Target, a phospholipid/glycerol acyltransferase domain-containing protein from Ignavibacteria: MIIEARHNKAAQYVFKAYSNRLLRKNFSNFFLANLPSELPKEKSVILAPNHFSWWDGFFIYKLNYDLFLRKIFIMMLQEELERYWFFKYVGAYSIEPKNPVNISKALKYTQKLFKGASNAIVFYPQGEIESFDKRPLKLNKGLQLFIRNIDDNCMVLPVAFKIQHYNKKNPSIIFRAGRSIKAPNILEDFRLFEKEFFDNIDALNESAFNQSFVMDLFESR

Starting design, a 66-residue minibinder: MPVASIEEILDTLEPYVEQLRAAAAGGDPEAVRAAFRRYKAASDDLEEFIDDDVADQVVDFLFENE

The predicted pose of the binder on its target:
Amino acid sequence: MIIEARHNKAAQYVFKAYSNRLLRKNFSNFFLANLPSELPKEKSVILAPNHFSWWDGFFIYKLNYDLFLRKIFIMMLQEELERYWFFKYVGAYSIEPKNPVNISKALKYTQKLFKGASNAIVFYPQGEIESFDKRPLKLNKGLQLFIRNIDDNCMVLPVAFKIQHYNKKNPSIIFRAGRSIKAPNILEDFRLFEKEFFDNIDALNESAFNQSFVMDLFESR
Amino acid sequence: MPVASIEEILDTLEPYVEQLRAAAAGGDPEAVRAAFRRYKAASDDLEEFIDDDVADQVVDFLFENE
């Protein structure tokens, strides 16, 4: 059995408020290096972020709360979701990577999220946290498994986050969106996704170095 | 304050959410920034209602449904 997401509006706003306070306490800025490419309004999208820190879930949720504004879904280990039960009310659902029956159920659940909805589904291509600077980053072809049999118009958006120290007490969060890719093209050649994912991280590093940003989600009051 | 009342107050954000969602999907930076400022101002005002007591009430309500 899997634990399914059970979005609750009050829960989502409580988590939004908590997350905003926590992020503002620990980070000076939430810079956007660019804005995402045009995404279909009436179709679900996959957000495919890099994975390098404990903060990564907060980053993608903040981005969704302030920019994508979609119904968000994220996979969590079943043990963790049982322990941190609240997260199902903000879009978490479970997976057990070492249990083939559970994986099959998680796949079917995920595939339903693409049908007739404007959802955001978070998939970490790395599968596990790795150091931001590790090269090469190991990407998991599991993405192809989850996008099988979905709508030709479903887009996958590579997303990159970085924690960057500047001359301030607290570091900054920096976001960059890569070029969106149609799911069928990834099924045909996973290397297309790999290239966009890695190119986006390289461009993010360049933006961080040049301090080239278009927005700050932490706008001062 | 009951959870249903929180959800009613949050419904006042719907016009701002709709405008920001449309701007974000279009990808025009000026439109996104303008819509974001309006959304953030309204959302920040409502976030001031979410203190520890309100958060605890929501958590307790959800826990009873586990």
């Amino acid at each position: 059995m899997i634990i399914e997401a059970r979005h609750n509006k009050a829960a989502q706003y409580v988590f939004k408020a908590y997350s905003n306070r926590l992020l503002r306490k620990n980070f000076s800025n939430f810079f956007l290096a660019n804005l995402p490419s045009e995404l279909p309004k009436e179709k679900s999208v996959i957000l495919a972020p890099n994975h390098f820190s404990w903060w990564d879930g907060f980053f993608i949720y903040k981005l969704n709360y302030d920019l994508f504004l979609r119904k968000i879904f994220i996979m969590m280990l079943q043990e963790e979701l049982e322990r941190y039960w609240f997260f199902k009310y903000v879009g978490a659902y479970s997976i057990e990577p070492k249990n083939p029956v559970n994986i099959s159920k998680a796949l079917k659940y995920t595939q339903k999220l693409f049908k007739g909805a404007s959802n955001a589904i978070v998939f970490y291509p790395q599968g596990e946290i790795e150091s931001f600077d590790k090269r090469p980053l190991k990407l998991n072809k599991g993405l192809q498994l989850f996008i099988r049999n979905i709508d030709d118009n479903c887009m996958v958006l590579p997303v990159a986050f970085k924690i960057q120290h500047y001359n301030k007490k607290n570091p900054s969060i920096i976001f960059r969106a890569g070029r969106s890719i149609k799911a069928p093209n990834i099924l045909e050649d996973f290397r297309l996704f790999e290239k966009e994912f890695f190119d986006n991280i390289d461009a993010l590093n360049e933006s961080a170095f040049n301090q080239s940003f278009v927005m700050d989600l932490f706008e001062s009051r | 304050m009951p959870v249903a009342s929180i959800e009613e107050i949050l419904d006042t954000l719907e016009p701002y959410v709709e405008q920001l969602r449309a701007a974000a999907a279009g990808g025009d930076p000026e439109a996104v920034r303008a819509a974001f400022r309006r959304y953030k101002a309204a959302s920040d005002d409502l976030e001031e209602f979410i203190d520890d007591d309100v958060a605890d009430q929501v958590v307790d309500f959800l826990f009873e449904n586990e």

The binder's three helices cover a site that includes the target's helical stretch from Lys9 to Arg21, residues Tyr65 to Leu69, the aromatic group Trp85, Phe86 and Tyr89, and a segment around Met215. Every swap below is in the binder. All structures and binding outcomes come from computational prediction, not measurement.

## Trial 1

Q: Binder Val59 packs on target Trp85 and Phe86. Is V59L predicted to raise affinity, lower it or leave it alone?

A: Predicted affinity is about the same, so the starting design remains the current lead. Leucine keeps Phe86 but loses Trp85, suggesting that either aliphatic side chain serves here.

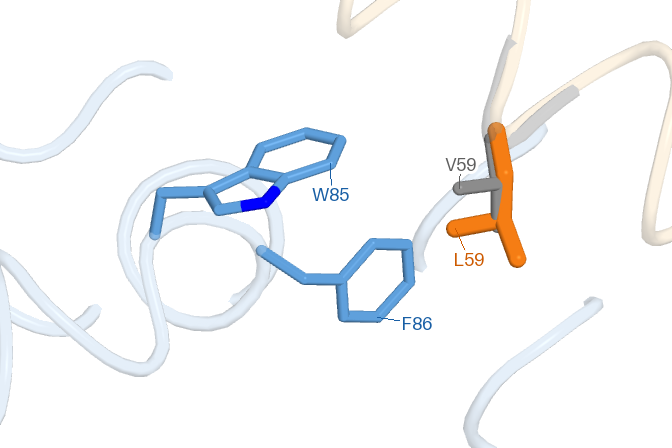
V59L beside target Trp85 and Phe86, with the old side chain gray, the new one orange and target residues blue. Here and below, any dashes link polar atoms that lie close in one sampled model; the text counts only contacts that most of the models share.

## Trial 2

Q: Binder Asp11 forms a salt bridge with target Lys9, Val17 packs on target Leu69, and Ala25 on target Lys41. Is D11M+V17F+A25S a predicted improvement or regression?

A: A regression, and it is dropped. Met11 has no steady partner, Phe17 only grazes Leu69, and Ser25 hardly reaches target Glu38 and Lys41. All three contacts fade, so no single swap can be blamed.

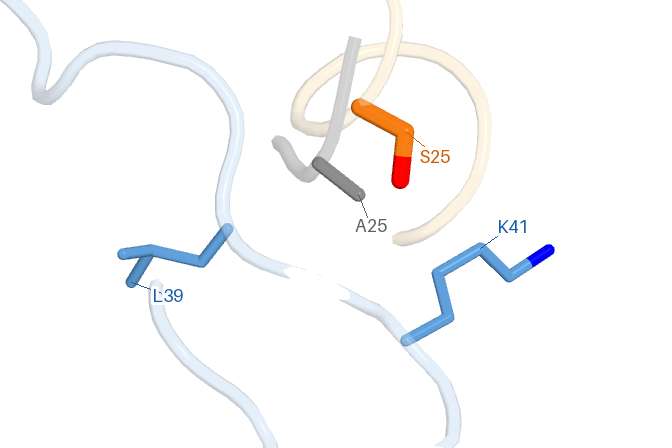
A25S with target Leu39 and Lys41.

## Trial 3

Q: Binder Leu20 packs on target Leu69, and Tyr39 hydrogen-bonds to the backbone of target Tyr65. Binder Glu66 pairs with target Lys88 and contacts Trp85 and Tyr89. Keep, cut or indifferent on L20H+Y39F+E66Q?

A: Cut; predicted binding is far worse, with no reliable placement on the target. A hydrophobic contact turns polar, and a hydroxyl and a charge disappear. Any of these might be responsible.

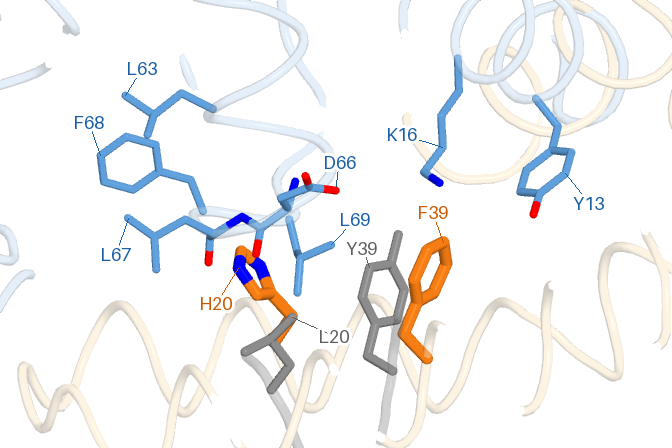
Y39F and L20H overlaid on the current lead's pose, near target Lys16, Asp66, Leu67 and Leu69.

## Trial 4

Q: Binder Asp11 makes a salt bridge to target Lys9. Is D11N predicted to bind worse than the current lead?

A: No, it is about equivalent, and the lead stands. Asparagine hydrogen-bonds to Lys9 instead, so the negative charge appears dispensable.

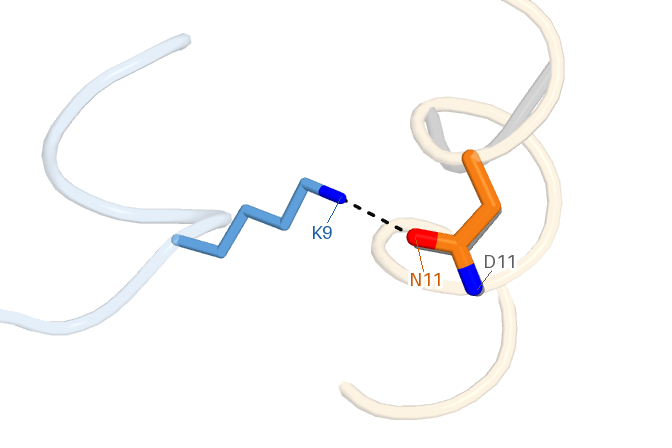
D11N with target Lys9.

## Trial 5

Q: Binder Arg33 hydrogen-bonds to the backbone of target Val214, Asp44 just brushes target Arg221, and Glu48 has no steady partner. What is the predicted outcome of R33K+D44F+E48L?

A: A large reduction, so it is discarded. No trustworthy complex emerges. Lysine may not reproduce arginine's hydrogen bond, or replacing two acids with hydrophobic groups may be the problem.

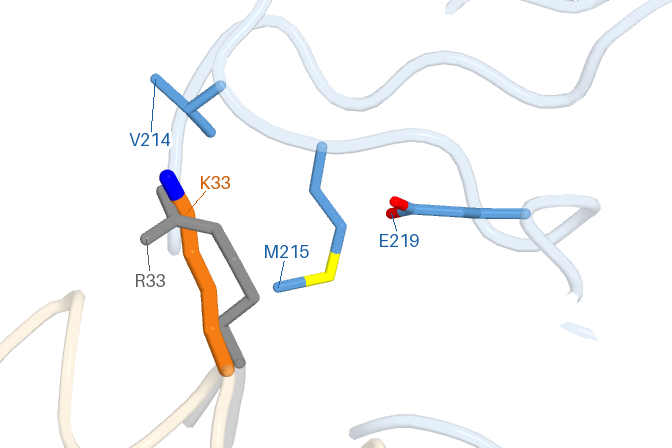
R33K with target Val214, Met215 and Glu219.

## Trial 6

Q: Binder Tyr39 hydrogen-bonds to the backbone of target Tyr65. Categorise the predicted effect of Y39L: affinity-enhancing, reducing or neutral?

A: Strongly affinity-reducing, and the lead is unchanged. This swap alone leaves the binding pose uncertain. Leucine lacks both the ring and the hydroxyl. The phenylalanine of trial 3 also lacked the hydroxyl, which hints that it matters, though that swap had company.

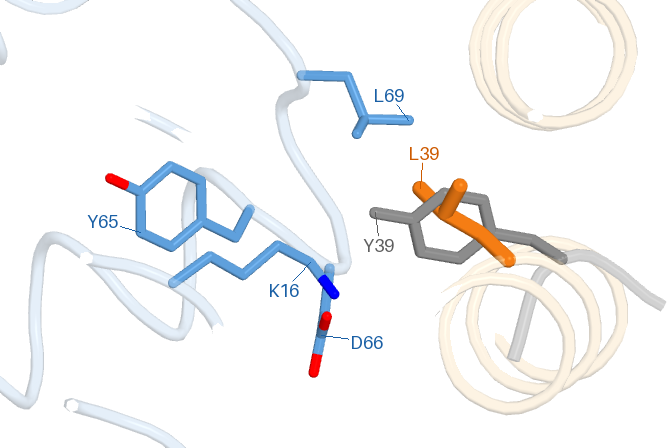
Y39L overlaid on the current lead's pose, with target Lys16, Tyr65, Asp66 and Leu69.

## Trial 7

Q: Binder Ala24 grazes target Leu67, Phe36 packs on target Asp66, Met215 and Leu217, and Arg38 has no steady contact. In predicted binding, is A24I+F36Y+R38A an improvement or a regression?

A: An improvement, and it becomes the current lead. Ile24 packs on Leu67. Tyr36 keeps the ring's contacts and adds hydrogen bonds to Asp66 and the Leu217 backbone, while Ala38 stays out of contact. Fuller packing and the new hydroxyl plausibly help, but their shares cannot be separated.

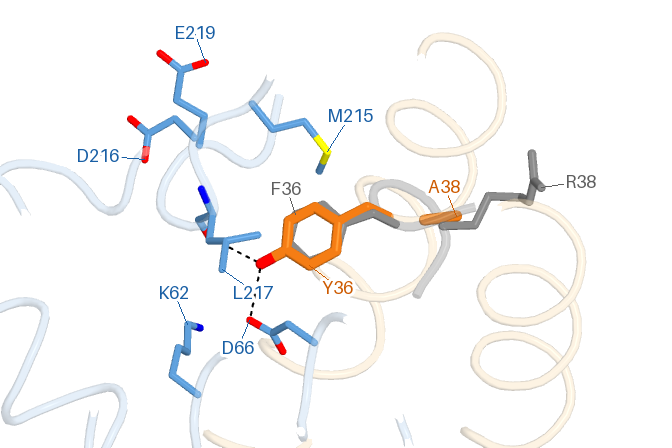
F36Y and R38A, with target residues including Asp66, Met215 and Leu217.

## Trial 8

Q: Binder Ala25 now only brushes target Lys41, and Phe63 packs on target Trp85. What is the call on A25E+F63E: keep, cut or indifferent?

A: Keep; predicted binding improves, making this the current lead. Glu25 forms a salt bridge with Lys41, and Glu63 still packs on Trp85. Binder Glu47 also gains a salt bridge to target Arg21. Extra acids may suit this lysine-rich site, although neither swap is tested alone.

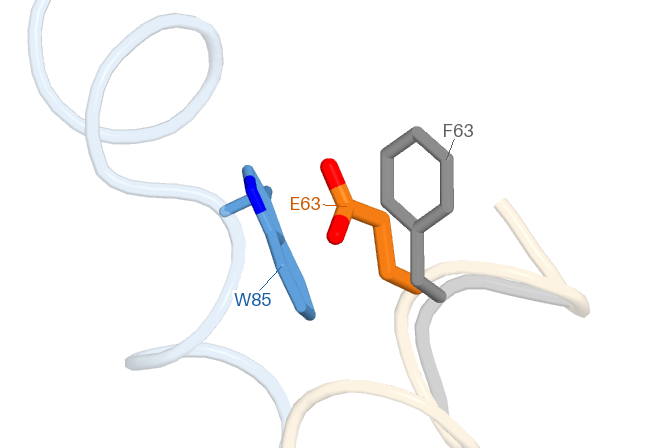
F63E with target Trp85.

## Trial 9

Q: Binder Arg33 and Arg37 hydrogen-bond to the target backbone at Val214 and Ser220, respectively. Binder Ile50 packs on target Val14 and Ala17. Is R33E+R37M+I50R predicted to bind worse?

A: Yes, far worse, so it is set aside. The model finds no convincing pose. Losing two hydrogen-bond donors could explain this, as could putting a charge against a hydrophobic patch.

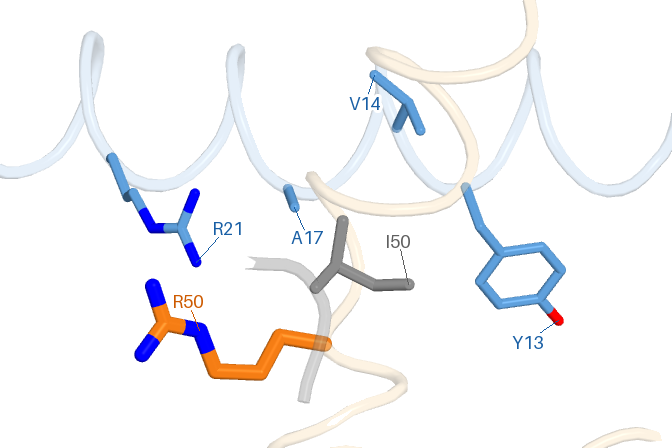
I50R overlaid on the current lead's pose, with target Tyr13, Val14, Ala17 and Arg21.

## Trial 10

Q: Binder Tyr36 packs on target Asp66, Met215 and Leu217, hydrogen-bonding to the first and last. What does Y36Q do to predicted binding?

A: It reduces it, so tyrosine stays. Glutamine hydrogen-bonds to the Asp66 backbone and packs on target Leu67 and Met215, but loses Leu217. Binder Tyr39 also lets go of Asp66. A polar tip apparently cannot replace the ring, which both phenylalanine and tyrosine supply.

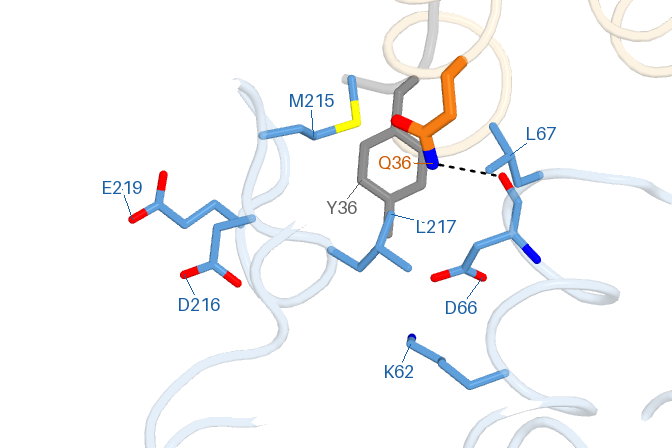
Y36Q with target residues including Asp66, Leu67, Met215 and Leu217.

## Trial 11

Q: Binder Leu10 packs on target Tyr13, Leu46 grazes that ring, and Glu25 pairs with target Lys41. Should L10A+E25F+L46R enhance predicted affinity, reduce it or be neutral?

A: It reduces it sharply and is not carried forward. No dependable pose remains. Removing two leucines may disrupt packing around Tyr13 or within the binder, but the lost salt bridge clouds that reading.

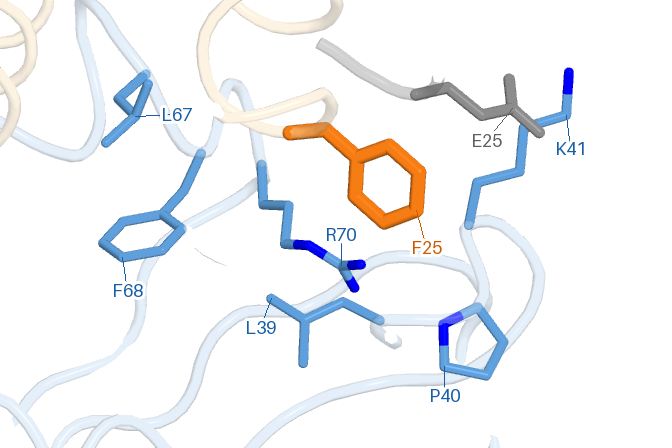
E25F overlaid on the current lead's pose, near target Lys41, Leu67 and Arg70.

## Trial 12

Q: Binder Ser43 hydrogen-bonds to target Lys16. Is S43D a predicted improvement or regression over the current lead?

A: An improvement, and it takes the lead. Aspartate forms a salt bridge with Lys16 and a hydrogen bond to target Tyr13, probably a better match for the lysine than neutral serine. Binder Val3 and Ile6 gain packing on target Ala10. Binder Tyr39 loses its hydrogen bonds to target Tyr65 and Asp66, so those particular bonds seem replaceable.

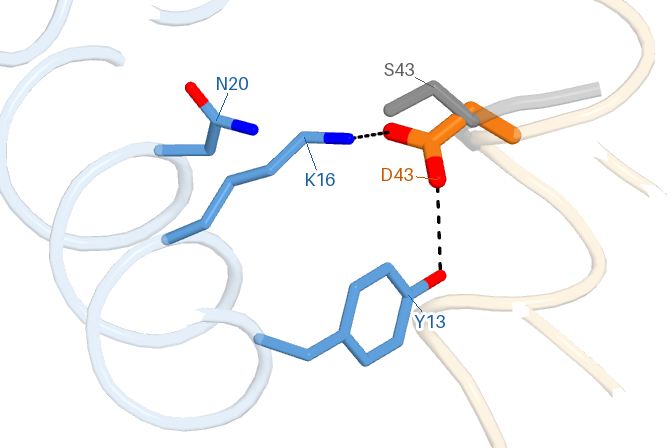
S43D with target Tyr13, Lys16 and Asn20.

## Trial 13

Q: Binder Glu47 pairs with target Lys16, packs on Tyr13 and Ala17, and hydrogen-bonds to Asn20. Keep, cut or indifferent on E47D?

A: Cut; predicted binding worsens. Aspartate retains Ala17 and Asn20 but loses Tyr13 and the Lys16 salt bridge. The charge is unchanged, so the shorter reach is the likely cause.

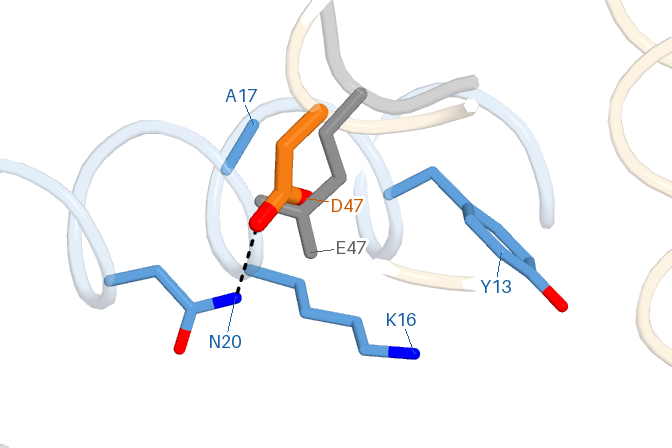
E47D with target Tyr13, Lys16, Ala17 and Asn20.

## Trial 14

Q: In the current lead, binder Glu25 makes only glancing contact with target Lys41. Is E25D expected to bind worse?

A: No, it is roughly equivalent, and Glu25 stays. Aspartate packs on Lys41. With no salt bridge to lose, side-chain length seems to matter little here.

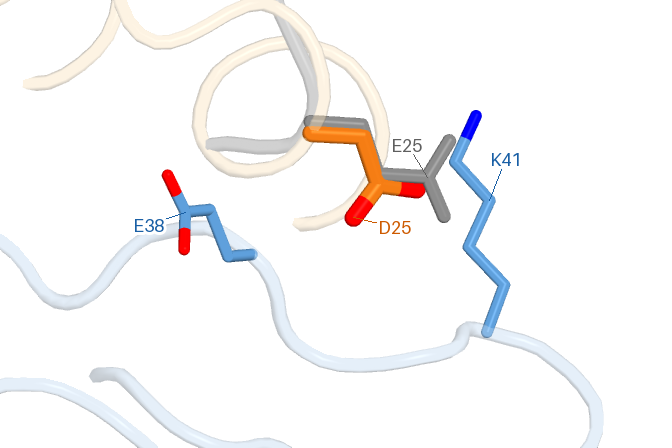
E25D with target Glu38 and Lys41.

## Trial 15

Q: Binder Arg21 packs on target Leu69 and hydrogen-bonds to its backbone, while binder Lys40 sits near the like-charged target Lys62. Binder Leu62 packs on target Asn8, Trp85, Phe86 and Tyr89. What is the predicted outcome of R21Y+K40L+L62V?

A: A large reduction, so it is rejected. The binder has no reliable placement. Any relief of charge repulsion may be outweighed by losing arginine's hydrogen bond or leucine's reach into the aromatic group.

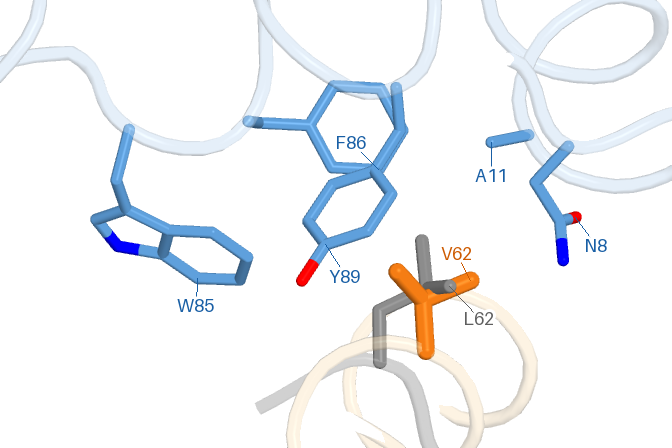
L62V with target Asn8, Ala11, Trp85, Phe86 and Tyr89.

## What the target wants

The best design comes from trial 12 and carries A24I+A25E+F36Y+R38A+S43D+F63E. Its predicted binding is far better than the start's, with a confidently modelled interface.

Final sequence: MPVASIEEILDTLEPYVEQLRAAIEGGDPEAVRAAYRAYKAADDDLEEFIDDDVADQVVDFLEENE

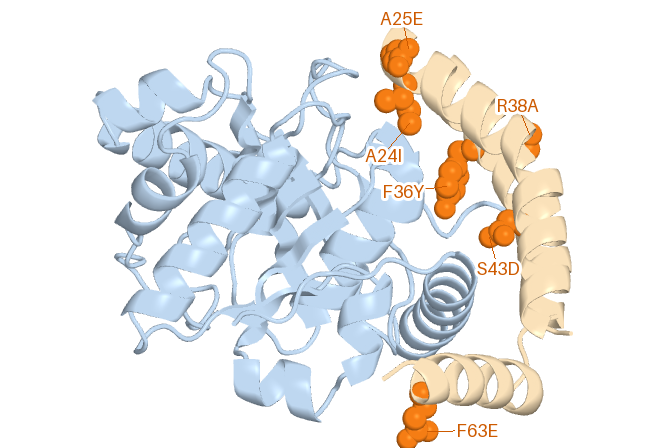
The final complex, with the target pale blue, the binder pale orange and side chains changed from the start shown as orange spheres.

The predictions favor two acids facing target Lys16: aspartate at binder position 43 and the longer glutamate at 47. They also favor tyrosine at 36, bridging target Asp66 and Leu217, and tyrosine at 39, which ends up hydrogen-bonded to Lys16. Single swaps support each of these choices.

Combined swaps give weaker support for keeping aliphatic residues at binder positions 10 and 50 against the target's Tyr13 helix, at 17, 20 and 24 against Leu67 and Leu69, and at 62 against the aromatic group. The same caution applies to binder Arg21 and Arg33, which grip the target backbone. Binder positions 11, 25 and 59 tolerate conservative changes. The clearest things to avoid are losing the ring at 36, placing leucine at 39 and shortening the acid at 47.